Designing a nanobody against RaiA

The target is the bacterial ribosome-associated translation inhibitor RaiA: MECTVTGRHMEISGELRRLVDRRLLPLERLLGDALVSADMVMATKHHRCVSELVVHARGDHRLHGLAEGSNWQAAVGAAVEKVMHQAQTLKGKWHGRRRDAAPSPRLAGTDDADTSADQGPGRE

The starting binder is a nanobody, numbered sequentially along its chain: QVQLQESGGGLVQAGGSLRLSCAVSGSTFNDYLMGWYRQAPGKQREFVASIKSLGSADYRDSVKGRFTISRDNAKNTVYLQMNSLKPEDTAVYYCNAEDGDPRTDGPGGAYWGQGTQVTVSS

Folding the sequences together gives this model.
């Protein structure tokens, strides 16, 4: 799978392209063959580095990370990290809920990777 | 909480055009990946188009060249211009907003509108 990297009013150097490729490796391993494509746009705004990543995953899922930082390592890393968290949540949904438990961890609006006990909260 | 309101759907003959609008209420429109999805009866919801906060757009292959997504960050609105419409474009069209942090957004890290019907007849 190849990542498309585009600059908005800026050029993407070979060094910057290699930085993006390195930072995407963990995401590629996490999603494996469910990763359809990645598309990153980079811009400088108000002297800060801005990176916006969209990942297309199987099932028409779009994962999104927008971040800025004082340098490209920080901006790219933070954008990828946001997508990594979403990818982990998405994989949890694909593998079902056989290990869930209750409101704090009863998937109260989150699908994090927490392993759950077989019983819910102890109130009746 | 972010709310999305679609408008502009309707009935149109094949070859015709429609423009969908999605007004977004809430404080952080500029932070979202905005998109359009569609769902025909008996089918799964499918991606149509998205546009990044930074302006870059992406399209489903079958609509590329016919549909154009755009956004107006000053008006908190995203648009889908649909040209050369075909009967297979018939569906309910949904506006979608994605943030990069599911802990600060609604369920699943995304917000959805209620949808607007597009019907293309020949």

The site centers on RaiA's strands, which present hydrophobic V41 and V54 among R8, D39, E52, R62 and H64, with helix residues Q86 and K93 also within reach. The nanobody meets it with all three CDR loops and framework residue F47. All structures and binding outcomes here are computed, not measured. Each step mutates the parent sequence, meaning the best design so far, and is compared with it.

Q: What does K52S, in the binder's CDR2, do?

A: Predicted affinity is far lower. K52 forms a salt bridge with target D39 and packs against D39, V41, E52 and V54. Serine has neither that charge nor that reach, and the variant cannot be placed reliably. The parent stays.

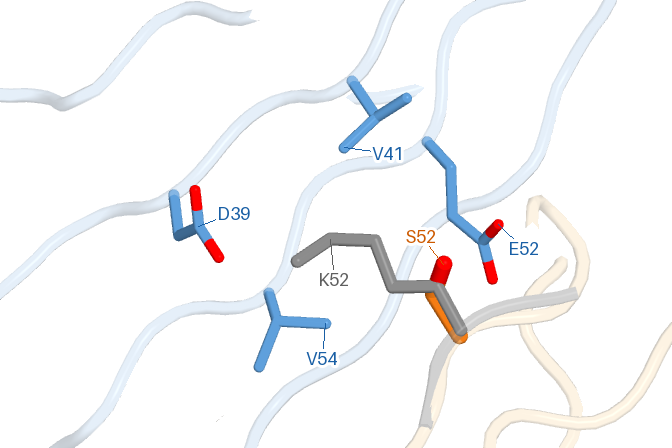
K52S laid onto the parent's pose near target D39, V41, E52 and V54, with the old side chain gray, the new one orange and target residues blue. Throughout, dashed lines are the polar contacts of just the one model drawn; the discussion ignores those that don't recur across predictions.

Q: How does L54I, also in CDR2, fare?

A: It ranks far lower and is dropped. L54 lies against target V41, A43, V50 and E52, while its backbone hydrogen-bonds to R8 and E52. Isoleucine yields no dependable pose, suggesting that shape matters here as well as hydrophobicity.

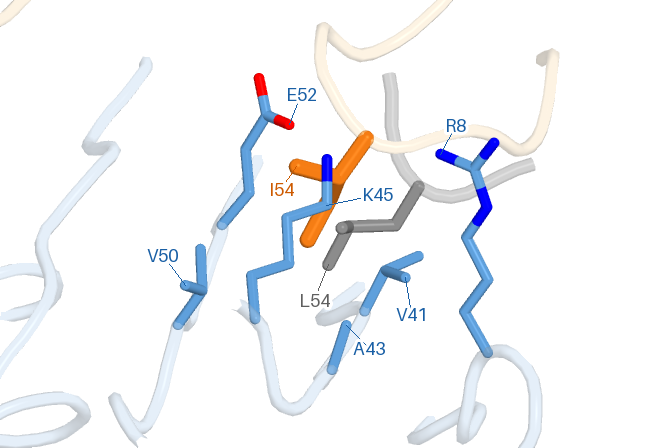
L54I with target R8, V41, A43, V50 and E52.

Q: And the same swap in CDR1, L33I?

A: The variant is predicted to bind far more weakly and is discarded. L33 rests on target V54 and H64. Isoleucine branches closer to the backbone and may fit them poorly, though the pose is too uncertain to tell.

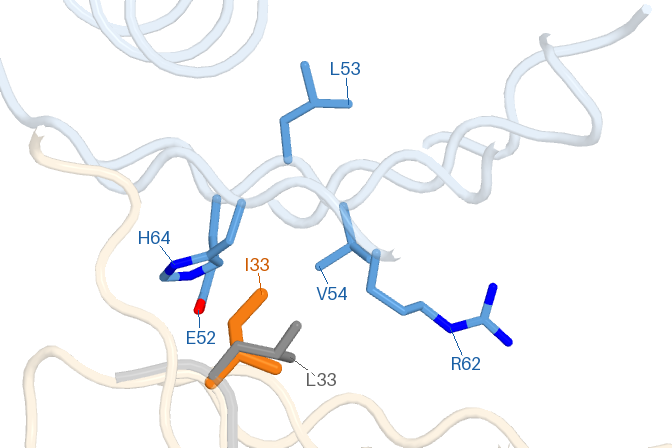
L33I laid onto the parent's pose near target V54 and H64.

Q: What comes of K52S+D58Y+E98L+G108E, spanning CDR2 and CDR3?

A: This combination is superior by the score and becomes the parent. In a shifted pose, S52 hydrogen-bonds to target E52. Y58 gives up aspartate's salt bridge with target R62 and packs on D39 and V54, both formerly covered by the binder's K52. L98 lies along target R62, L63 and H64, where glutamate made a backbone hydrogen bond to H64. E108 forms a salt bridge with target K93, which glycine only grazed, and binder D31 gains contact with target L66.

Tyrosine may fill in for the lost lysine, which would explain why S52 is now tolerated, but no single mutation can be credited.

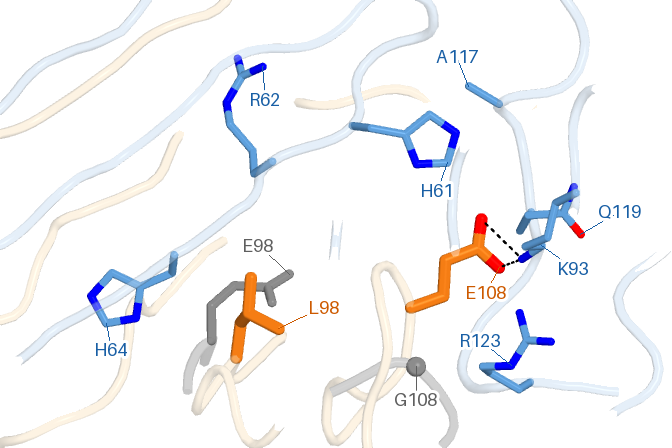
G108E and E98L with target R62, H64 and K93.

Q: What happens with L33F in CDR1?

A: It is predicted to bind much worse, so leucine stays. No trustworthy pose emerges, and the ring may be too bulky for leucine's place against target V54 and H64.

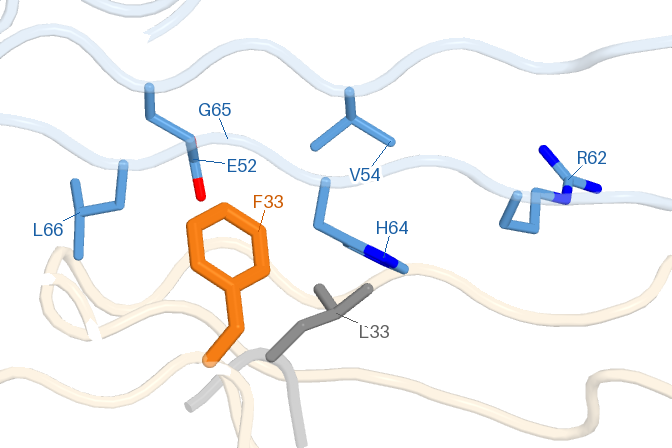
L33F with target V54, R62 and H64.

Q: What about S53V in CDR2?

A: Predicted affinity is higher, and V53 is carried forward. Valine keeps serine's backbone hydrogen bond to target E52 and adds packing on E52 and L66, plausibly because its methyl groups cover nonpolar surface that serine cannot. As the pose shifts, binder G100 regains a backbone hydrogen bond to target Q86 seen in the starting design, and binder D31 leaves L66.

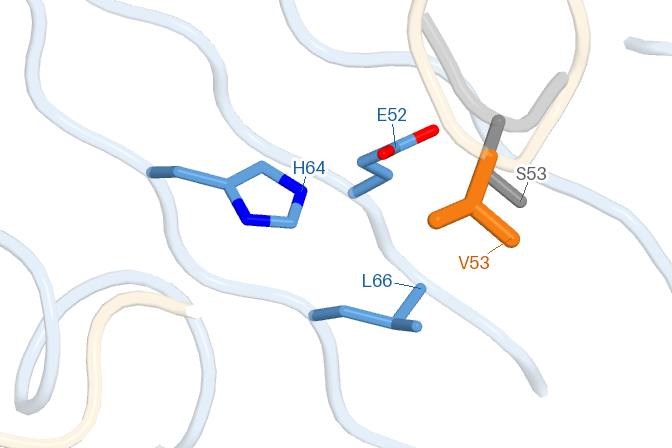
S53V with target E52, H64 and L66.

Q: How does L33Y, in CDR1, compare?

A: It is far inferior by the score and is set aside. Tyrosine still contacts target V54 and H64, but the pose moves. Binder L98 loses its packing on target R62 and L63 and a backbone hydrogen bond the parent makes to H64, while binder P107 picks up target H61. Since the smaller and larger alternatives in shape all fare badly, leucine's particular fit seems to matter.

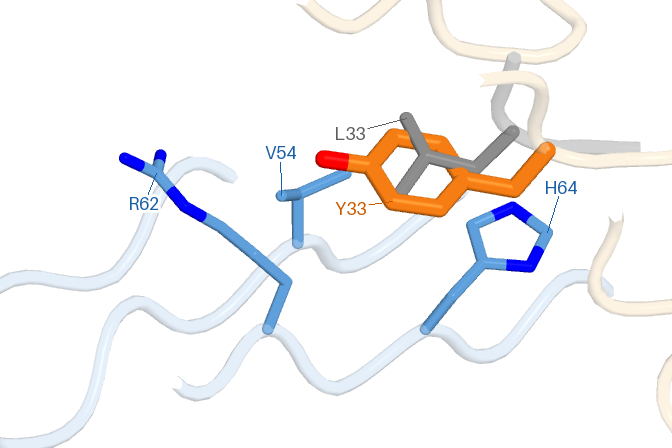
L33Y with target V54, R62 and H64.

Q: What does A110W do in CDR3?

A: The design ranks much lower and is not kept. A110 has no lasting contact with RaiA. Tryptophan packs on target R18, but in a different pose, so the new contact may come at the expense of the existing fit.

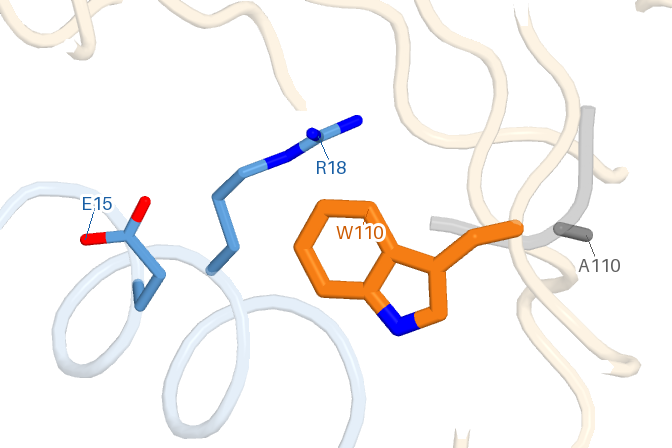
A110W, with the parent laid onto the variant's pose, near target E15 and R18.

Q: What is the effect of S52G+V53I+L98S+E108A, across CDR2 and CDR3?

A: Predicted affinity is much lower, and none of these mutations is retained. The pose shifts, and G52 loses serine's hydrogen bond to target E52. I53 keeps the backbone bond to E52 and contact with L66, but stops packing on E52. S98 only brushes target H64, giving up leucine's hold on R62, L63 and H64. In this parent, E108 contacts target D118, Q119 and G120, whereas A108 merely grazes K93. The blame cannot be divided among these losses.

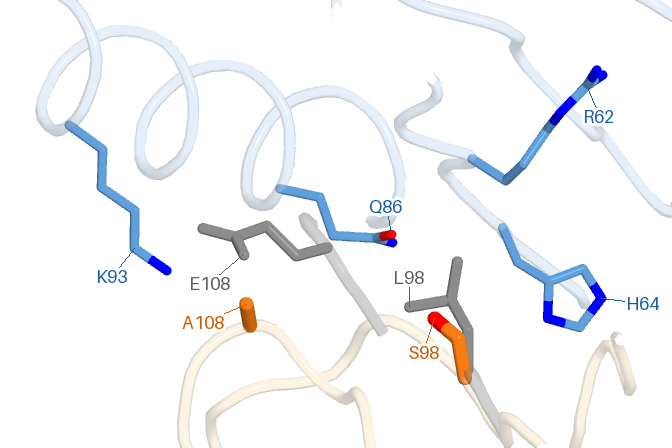
E108A and L98S, with the parent laid onto the variant's pose, near target R62, H64, Q86 and K93.

Q: Where does L54S, in CDR2, leave the design?

A: It is predicted to bind more weakly, so L54 remains. Leucine's packing on target V41 and E52 and its backbone bonds to R8 and E52 disappear. The binder sits differently, with serine just skimming target M1. Together with L54I, this suggests that both leucine's size and its shape help seat the loop.

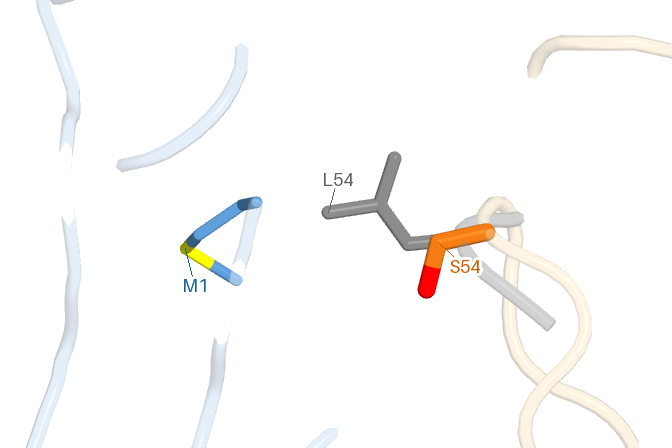
L54S, with the parent laid onto the variant's pose, near target M1.

Q: What follows from L98P in CDR3?

A: This variant ranks lower and is dropped. Proline makes no persistent contact where leucine lines target R62, L63 and H64. It also lacks a backbone NH, which may explain the lost hydrogen bond to H64. In the shifted pose, the bonds from binder S56 to target R8 and from binder G100 to target Q86 go too.

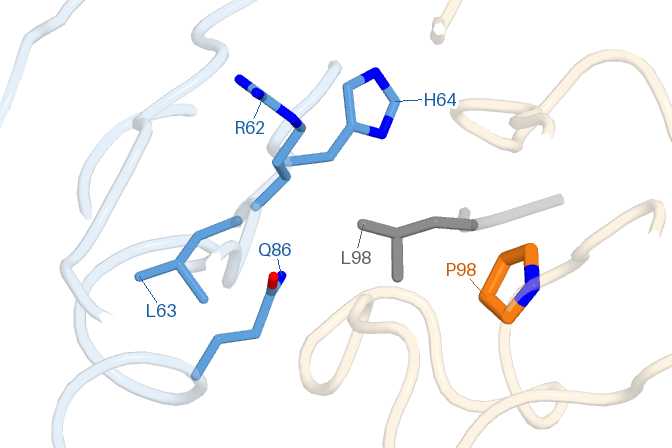
L98P with target R62, L63, H64 and Q86.

Q: How does V53N fare in CDR2?

A: It is predicted to bind far worse, and valine stays. The pose shifts, and asparagine keeps the backbone bond to target E52 and contact with L66 but no longer packs on E52. Valine also outranks serine, so a compact nonpolar side chain appears to suit this spot.

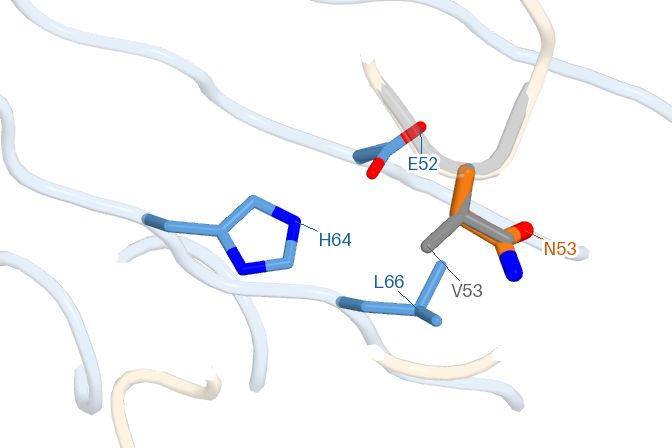
V53N with target E52, H64 and L66.

Q: What does S56W change in CDR2?

A: Predicted affinity is far lower, leaving the parent in place. Tryptophan trades serine's hydrogen bond to target R8 for packing on T6 and V41. The pose shifts and binder L98 loses target R62, so the added bulk may disturb more than it gains.

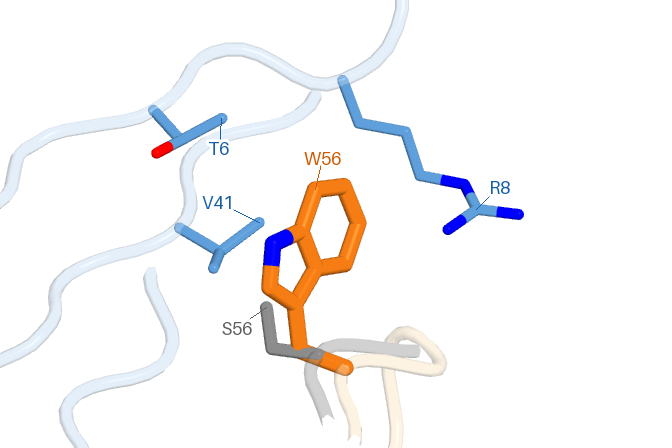
S56W with target T6, R8 and V41.

Q: What happens with D105P in CDR3?

A: The variant is predicted to bind more tightly and becomes the parent. Aspartate only grazes target D118, and proline has no stable contact in the shifted pose, so contacts do not explain the gain. Stiffening the loop or removing a negative charge near D118 might help.

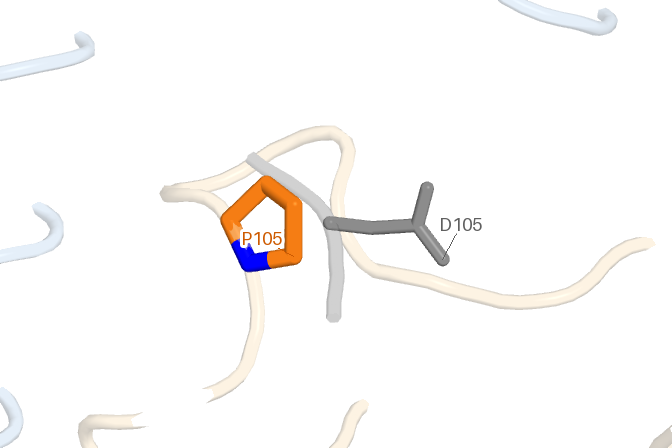
D105P, with the parent laid onto the variant's pose and no target residue close enough to draw.

Q: And the neighboring CDR3 mutation, T104P?

A: It is inferior by the score, so T104 is kept. The pose shifts, but neither residue holds a contact with RaiA, leaving the cause unclear. Any benefit from proline seems to depend on its exact position.

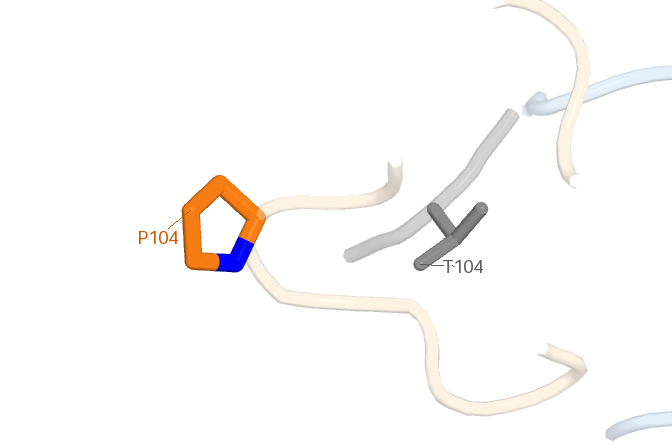
T104P, with the parent laid onto the variant's pose and no target residue close enough to draw.

The best design carries K52S+S53V+D58Y+E98L+D105P+G108E. It ranks far higher than the start, and its interface is predicted with confidence.

Its sequence is: QVQLQESGGGLVQAGGSLRLSCAVSGSTFNDYLMGWYRQAPGKQREFVASISVLGSAYYRDSVKGRFTISRDNAKNTVYLQMNSLKPEDTAVYYCNALDGDPRTPGPEGAYWGQGTQVTVSS

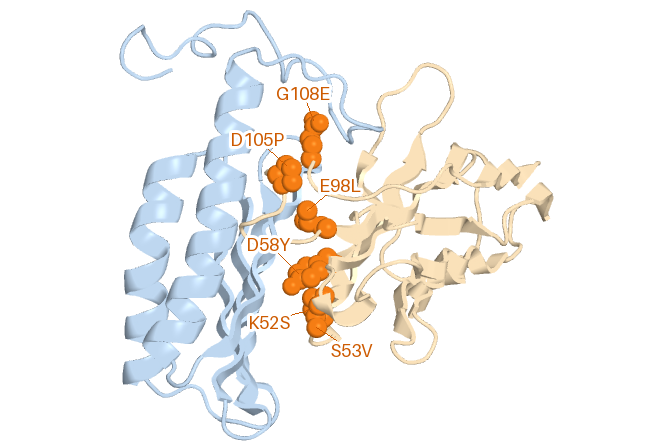
The whole final complex, with the target pale blue, the binder pale orange and side chains that differ from the start as orange spheres.

The predictions favor a binder that covers RaiA's strands with closely fitted hydrophobic side chains, supported by hydrogen bonds. Binder L33 sits on target V54 and H64, and binder L98 along target R62, L63 and H64. Binder L54 covers target V41 and E52 while its backbone bonds to R8 and E52. Position 53 favors compact, nonpolar valine against target E52 and L66. Framework F47, never varied, contacts target D60 and R62.

Binder S52 hydrogen-bonds to target E52, and Y58 bonds to D39 while packing on D39 and V54. This pair is favored only as part of the set that includes L98 and E108. Away from the main contacts, proline is favored at binder position 105.

The predictions argue against isoleucine or aromatic rings at binder position 33, isoleucine or serine at 54, asparagine at 53, tryptophan at 56 or 110, proline at 98 or 104, and shortening K52 to serine on its own.